The target is 6-carboxy-5,6,7,8-tetrahydropterin synthase from Hyphomicrobiales, possibly a single domain of it, with the sequence: MTLEFEVYREFCFEAAHALCDPEHPTGGIYRNLHGHSFRVRVTLRGPRVEGEDWVMDLGKLGRRLALLRETLDHSFLNELDGLGKPTLENLCVFIWRDLEADLPAIFEVGVFRDTCNEGCVLRKR

The starting design is a 63-residue helical minibinder: SRGEELAYNAIEYIGKHFGEQFQKKILKLYIKFLKDEAKKADEEDAEILREAIEILEEALAAL

Backbone model:
């Protein structure tokens, strides 16, 4: 019997963005600057690695996520290359693509706006 | 005016929510965003955006 585990780390970042109101008569000109606190969860899935007894060293995961946090924290999301519109879904995809080469066991990325009680989860399969 | 309202809202927001080391960076990026939006807008909206951009560039120069 092979046990599989889901292990994770989280980080938070603050960022500003401007989104247009799609129902506004003039469209984009009422794109006031707003900011949010975001919480990100990155989950890896797999069996314990033989000899180490973990799925992955969570300290190593944390150091990798710290590099990503520096890209996202205190940024203006509308001008972040490769993100597109600063939607929760696009943030999930952006984060996944940034991490997937370094984290082959990546299983789930969640991006949450806890102050708004909303979030998005991108999951493998 | 709408342009003034847009600019002062951004100035106030940036001042409240970002430390000094990031205020200049965020303001530059927002100005760039509004310039790109002005290129896509019809003339009425573009005029509003250009007014806001002028005010924001003055604020940036003061930082």
């Amino acid at each position: 019997m092979t046990l599989e585990f889901e292990v994770y780390r989280e980080f938070c970042f603050e960022a500003a963005h401007a989104l247009c109101d799609p129902e506004h008569p003039t469209g984009g000109i009422y794109r006031n600057l707003h900011g949010h606190s975001f919480r990100v969860r990155v989950t890896l899935r797999g069996p314990r690695v033989e000899g180490e007894d973990w799925v992955m060293d969570l300290g190593k995961l944390g150091r990798r996520l710290a590099l990503l946090r520096e890209t996202l924290d205190h940024s203006f999301l509308n001008e972040l290359d490769g993100l597109g519109k600063p939607t929760l879904e696009n943030l999930c995809v952006f984060i996944w693509r940034d991490l997937e080469a370094d984290l082959p066991a990546i299983f789930e990325v969640g991006v949450f706006r806890d102050t708004c009680n909303e979030g998005c989860v991108l999951r493998k399969r | 005016s709408r342009g003034e309202e847009l600019a002062y809202n951004a100035i106030e927001y940036i001042g409240k929510h970002f430390g000094e080391q990031f205020q200049k960076k965020i303001l530059k990026l927002y100005i760039k965003f509004l310039k790109d939006e002005a290129k896509k807008a019809d003339e009425e909206d573009a005029e509003i955006l250009r007014e806001a951009i002028e005010i924001l560039e003055e604020a940036l120069a003061a930082l």

The site comprises the target's strand segments from Glu14 to Ala18 and from Arg31 to Ser37, with nearby loops bearing Ile29, Tyr30 and the stretch from Asp73 to Glu79. It mixes hydrophobic side chains, such as Leu33 and Phe76, with histidines and charged groups. All structures and outcomes here are computed rather than measured, and each change in binding reflects how a structure prediction model rates that variant's interface. Each candidate is built on the best design so far, called the reference, and compared with it. Swaps always refer to binder residues.

## Candidate 1: Phe33Ser

Phe33Ser, in the second helix, is expected to hurt binding. The phenylalanine lies against the target's Ala18, Arg31, Phef76 and Asn78, and with serine the binder can no longer be placed reliably. A small polar side chain probably leaves this broad patch uncovered.

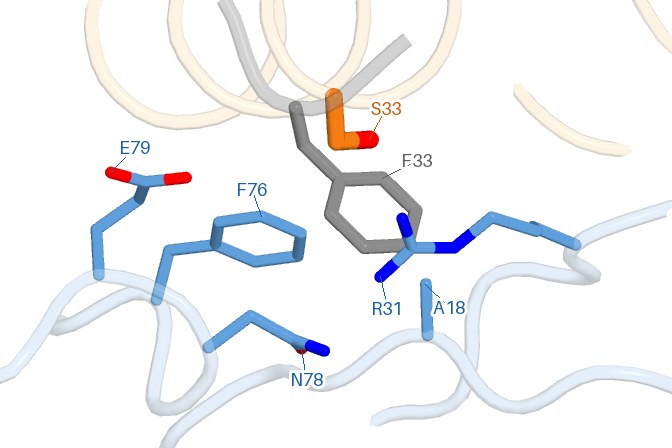
Phe33Ser, with the old side chain in gray, the new one in orange, and target residues Ala18, Arg31, Phe76, Asn78 and Glu79 in blue. These views use one predicted model apiece and draw its polar contacts as dashes; the text goes by what most predictions agree on, which may be fewer bonds.

## Candidate 2: Leu6Asp/Phe22Gln/Ile26Thr

The predicted effect of Leu6Asp/Phe22Gln/Ile26Thr is negative. The original residues, on the first two helices, touch the target's Asn32, His74 and Ser75, respectively. Making all three polar leaves the binding mode uncertain, plausibly through lost hydrophobic contact, though no single swap can be blamed.

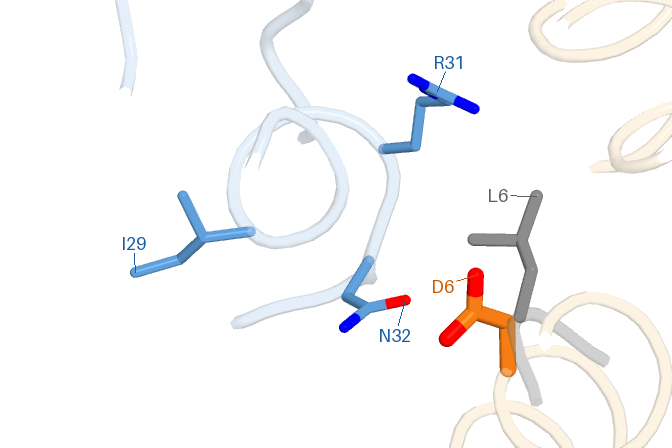
Leu6Asp beside target residues Ile29, Arg31 and Asn32.

## Candidate 3: Tyr30Glu

Tyr30Glu, in the second helix, is expected to hurt greatly. The tyrosine rests on the target's Leu33 and Phe76 and hydrogen-bonds to the backbone of its Arg31. No dependable complex emerges with glutamate, which would remove the ring and bring a charge to a hydrophobic surface.

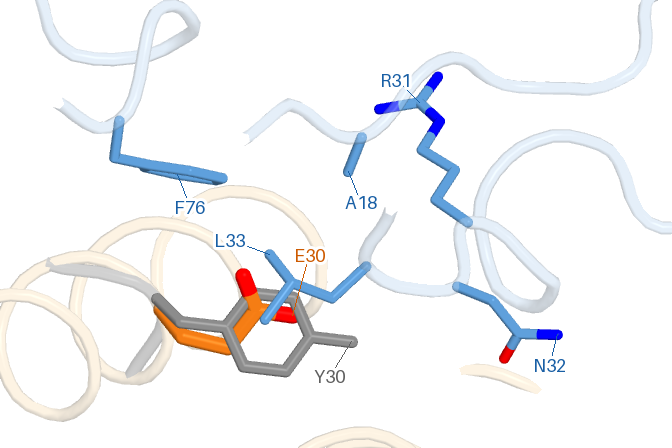
Tyr30Glu, overlaid on the reference pose, with target residues Arg31, Leu33 and Phe76.

## Candidate 4: Tyr30Ile

For Tyr30Ile, the predicted effect is negative. The binder's placement is again doubtful, although the penalty is smaller than with glutamate. Isoleucine may suit the target's Leu33 and Phe76 better than a charge does, but it lacks tyrosine's reach and hydrogen-bonding hydroxyl.

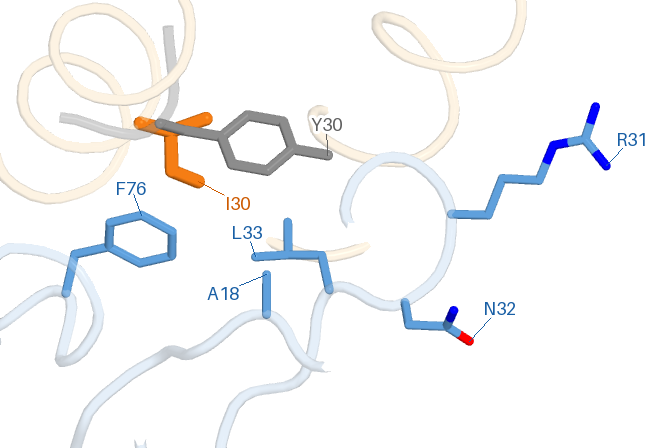
Tyr30Ile with target residues Arg31, Leu33 and Phe76.

## Candidate 5: Phe33Met

Phe33Met is expected to hurt. As with serine, the model finds no convincing arrangement. The target patch between Ala18 and Phe76 seems to need more than hydrophobicity, perhaps the flat face of a ring.

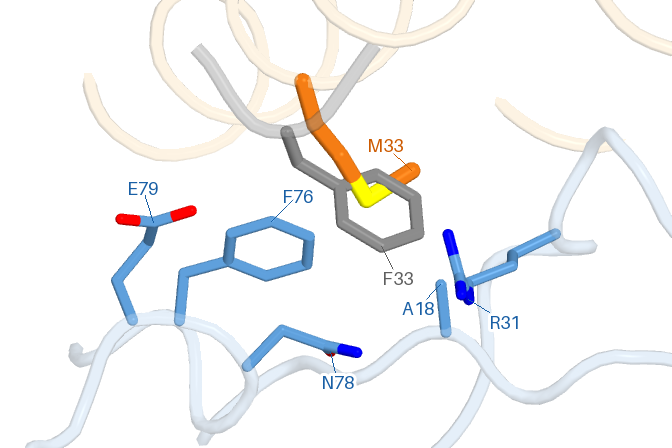
Phe33Met facing target residues Ala18, Arg31, Phe76 and Asn78.

## Candidate 6: Leu49Phe

Leu49Phe, in the third helix, has a neutral predicted effect. Leucine only grazes the target's Ile29, whereas phenylalanine lies against both Ile29 and Arg31. The added contact at this edge brings no evident gain, so leucine stays.

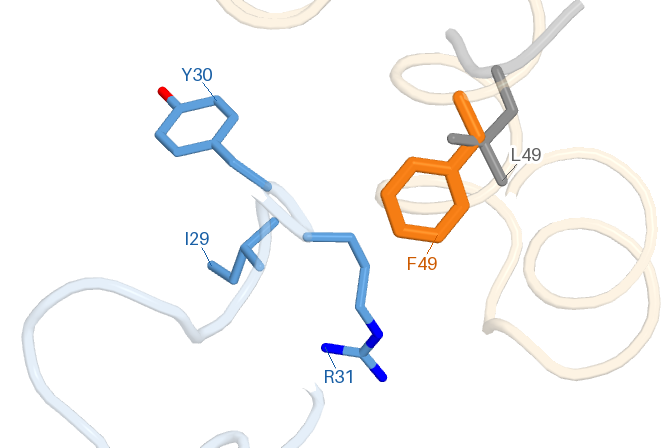
Leu49Phe near target residues Ile29, Tyr30 and Arg31.

## Candidate 7: Phe18Ile/Phe22Leu/Tyr30Lys

The predicted effect of Phe18Ile/Phe22Leu/Tyr30Lys is strongly negative. In the reference, binder Phe18 meets the target's Ala16 and His74, and binder Phe22 shares that histidine. The candidate loses both rings along with the tyrosine and its hydrogen bond, and it cannot be positioned with confidence. Earlier swaps at position 30 make lysine a likely contributor, but its share is not isolated.

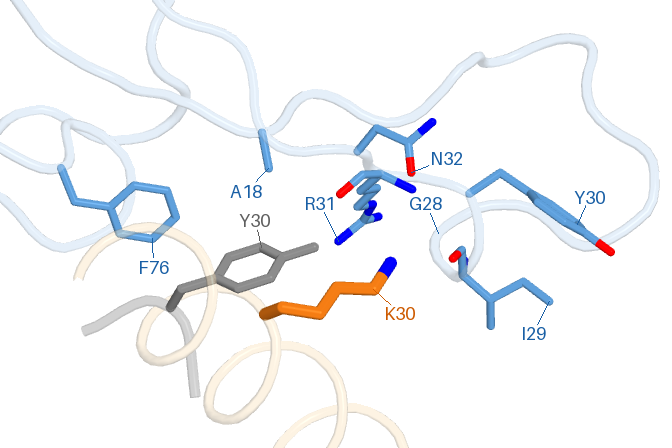
Tyr30Lys, overlaid on the reference pose, with target residues Tyr30, Arg31, Asn32 and Phe76.

## Candidate 8: Phe22Trp

Phe22Trp, early in the second helix, is expected to help. Tryptophan keeps the contact with the target's His74, and its larger ring may cover the histidine more fully. Elsewhere, binder Asn9 gains a hydrogen bond to the backbone of the target's Leu33. This candidate becomes the reference.

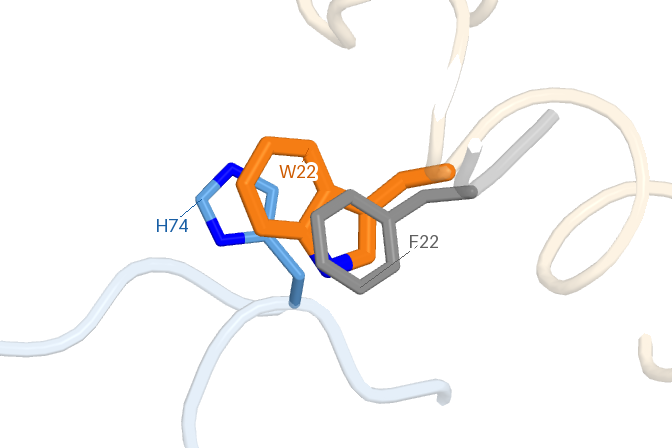
Phe22Trp against target residue His74.

## Candidate 9: Asp36Arg

Asp36Arg, in the second helix, is expected to make little difference. It replaces a like-charge pairing with the target's Glu79 by a salt bridge, but binder Asn9 loses its contacts with the target's Asn32 and Leu33. The changes may offset each other, and the swap is not kept.

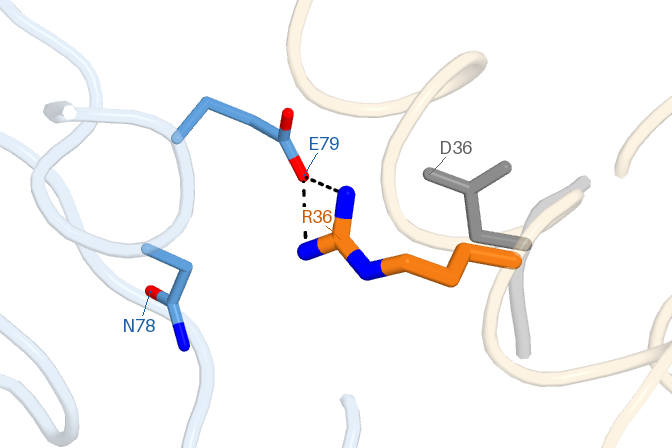
Asp36Arg beside target residues Asn78 and Glu79.

## Candidate 10: Tyr13Met

For Tyr13Met, in the first helix, the predicted effect is positive. Methionine still touches the target's Leu33 and His34 but gives up the packing and backbone hydrogen bond at Gly35. Binder His17 now settles against the target's Gly35 and His36 and hydrogen-bonds to its Glu14, suggesting that the slimmer side chain makes room for a neighbor. The swap joins Trp22 in the reference.

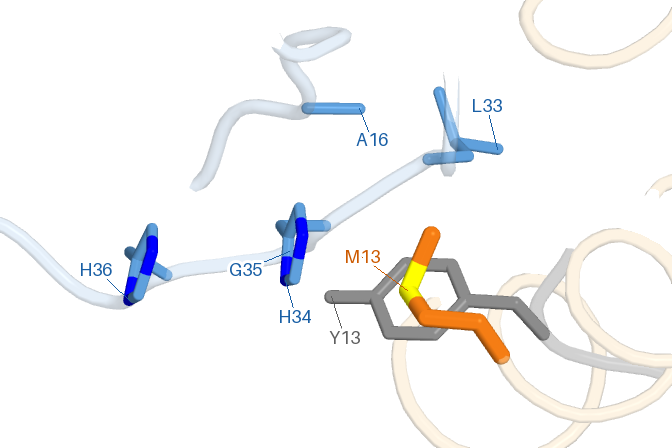
Tyr13Met along target residues Leu33, His34, Gly35 and His36.

## Candidate 11: Lys25Ser

Lys25Ser is expected to hurt. Lysine extends from the second helix to hydrogen-bond with the backbone of the target's His74. Serine makes no lasting contact, presumably because it is too short to span the gap.

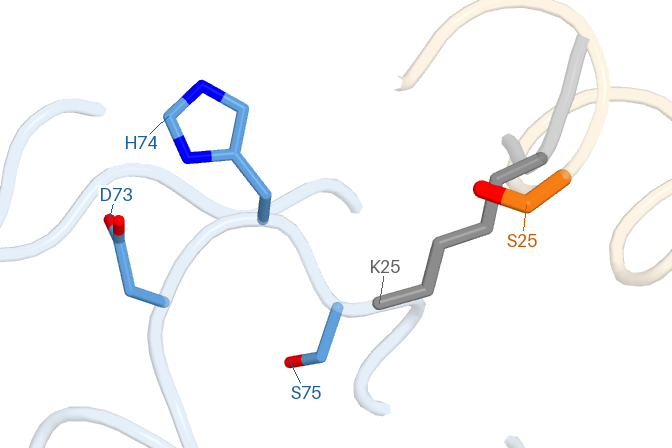
Lys25Ser opposite target residues Asp73, His74 and Ser75.

## Candidate 12: Leu6Ser/Ala10Val/Ala41Asp

Leu6Ser/Ala10Val/Ala41Asp has a strongly negative predicted effect. Binder positions 6 and 10 leave the target's Asn32 and Leu33 for its Tyr30, while loop position 41 loses a faint contact with its Arg31. Binder Asn9 and Met13 also lose their respective links to the target's Asn32 and His34. Despite some new contacts elsewhere, this suggests a displaced first helix, for which no one swap can be held responsible.

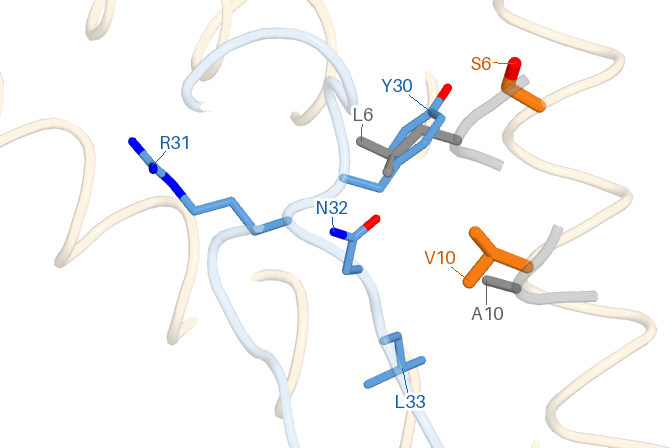
Leu6Ser and Ala10Val with target residues Tyr30, Arg31, Asn32 and Leu33.

## Candidate 13: Leu6Phe

Leu6Phe is expected to hurt severely. Where leucine touches the target's Asn32, the ring spreads over Tyr30 and Arg31 as well. However, binder Asn9 loses its hydrogen bond to the target's Asn32, and binder Asp45 its salt bridge to the target's Arg31. The extra bulk appears to disturb nearby polar pairings.

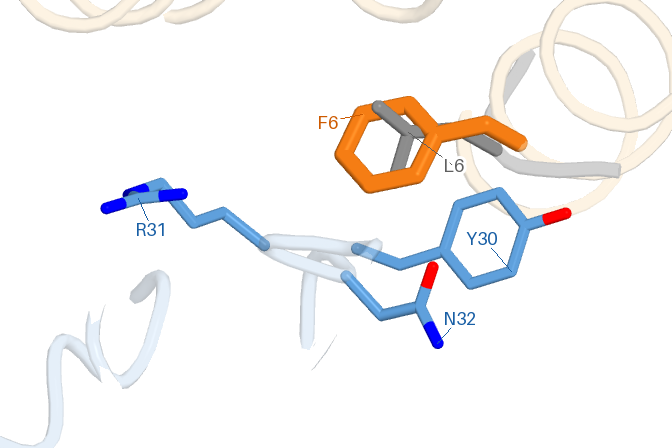
Leu6Phe over target residues Tyr30, Arg31 and Asn32.

## Candidate 14: Phe18Met

The predicted effect of Phe18Met, in the loop after the first helix, is negative. Phenylalanine here covers the target's Glu14, Ala15, Ala16 and His74, while methionine only brushes the last two. Binder His17 also loses its hydrogen bond to the target's Glu14 and its contact with His36, so the ring may help position it.

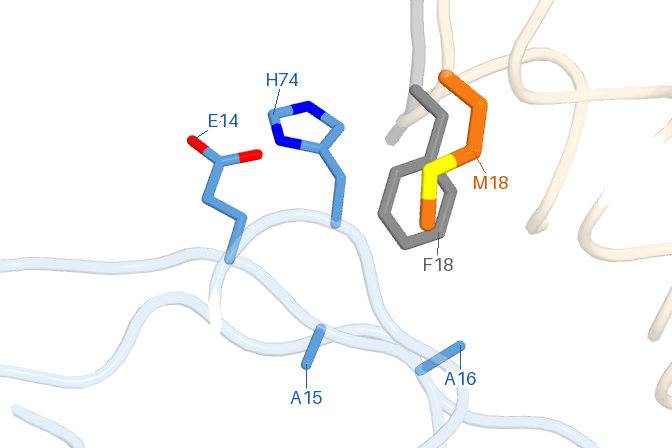
Phe18Met among target residues Glu14, Ala15, Ala16 and His74.

## Candidate 15: Met13Ile

Met13Ile is expected to leave binding about the same. Both side chains contact the target's Leu33 and His34, which suggests tolerance for medium-sized hydrophobic residues. Methionine remains.

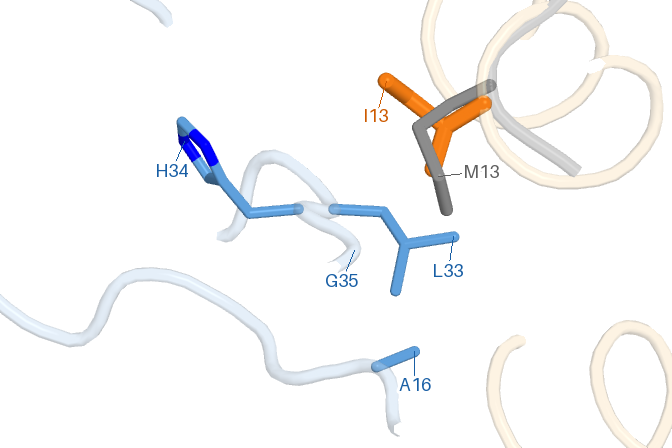
Met13Ile beside target residues Leu33 and His34.

## Candidate 16: Glu37Tyr

For Glu37Tyr, in the second helix, the predicted effect is strongly negative. Tyrosine touches the target's Ile29 and Arg31 but cannot replace glutamate's salt bridge to that arginine. Binder Asp45 and Leu49 also lose their interactions with it, and binder Asn9 its hydrogen bond to the target's Asn32. A negative charge here probably helps hold the arginine in place.

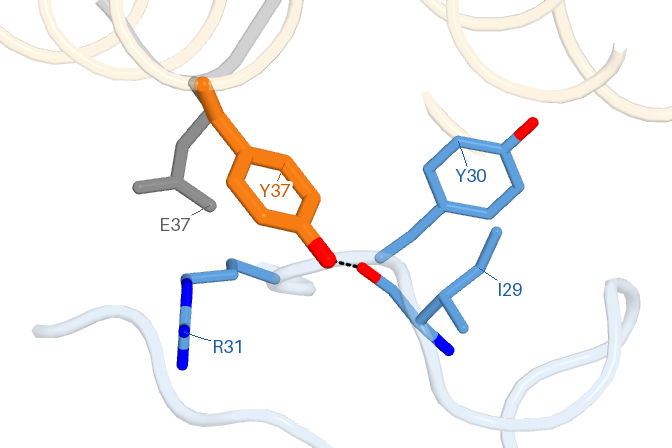
Glu37Tyr near target residues Ile29, Tyr30 and Arg31.

## Candidate 17: Arg2Lys/Asn9Phe/Phe33Trp

Arg2Lys/Asn9Phe/Phe33Trp is expected to help. Binder position 2 gives up a marginal contact with the target's Ile29. Binder Phe9 loses the hydrogen bond to the target's Asn32 but rests on both Asn32 and His34, while binder Trp33 keeps the old ring's partners and adds the target's Glu79. Binder Leu34 now meets the target's Arg31, although binder Ala10, Met13 and Asp45 lose interactions. Broader aromatic coverage may explain the gain, but the swaps are not tested separately. All three enter the reference.

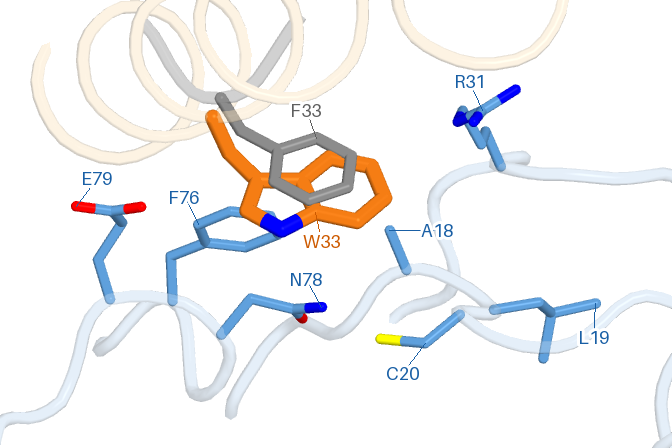
Phe33Trp against target residues Ala18, Arg31, Phe76, Asn78 and Glu79.

## Candidate 18: Leu34Phe

Leu34Phe, in the second helix, is expected to hurt greatly. Leucine sits against the target's Arg31, and with phenylalanine no trustworthy complex is obtained. The ring may crowd the arginine or disturb the binder's own packing.

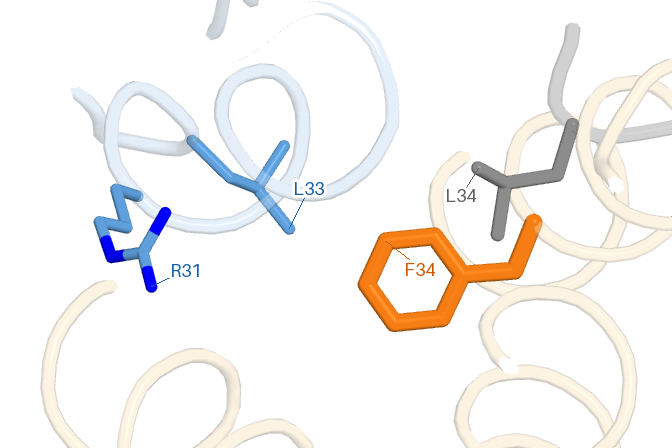
Leu34Phe beside target residues Arg31 and Leu33.

## The resulting design

The best design overall is candidate 17, which carries Arg2Lys/Asn9Phe/Tyr13Met/Phe22Trp/Phe33Trp. Its interface is modelled with confidence, and it is predicted to bind far better than the starting design.

Its sequence is: SKGEELAYFAIEMIGKHFGEQWQKKILKLYIKWLKDEAKKADEEDAEILREAIEILEEALAAL

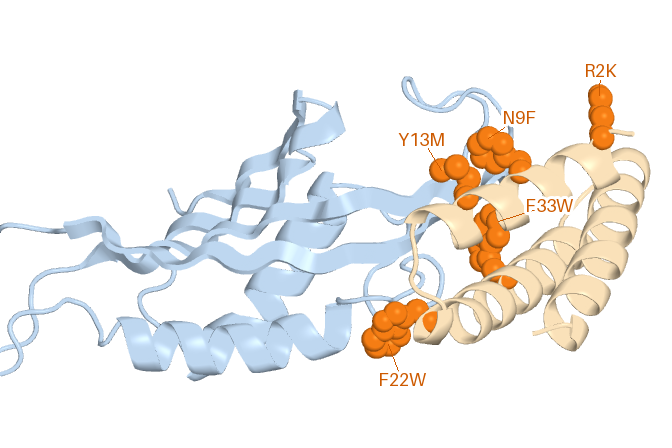
The whole final complex, with the target in pale blue, the binder in pale orange, and side chains that differ from the start as orange spheres.

For this target, the predictions favor an interface carried by aromatic binder residues: Tyr30 on the target's Leu33 and Phe76, a ring at 33 over its Ala18 and Phe76, and Phe18 and Trp22 around its His74. Position 13 does better with methionine or isoleucine, while Phe9 and Trp33 are supported only as part of a combined change. Among polar contacts, the predictions favor a long hydrogen-bond donor at 25 and an acid at 37, facing the target's Arg31. Extra packing at 49 or a salt bridge from 36 brings no predicted benefit. The swaps to avoid are those that remove the rings at 18, 30 or 33, shorten Lys25, or put a bulky aromatic in place of the binder's Leu6, Leu34 or Glu37.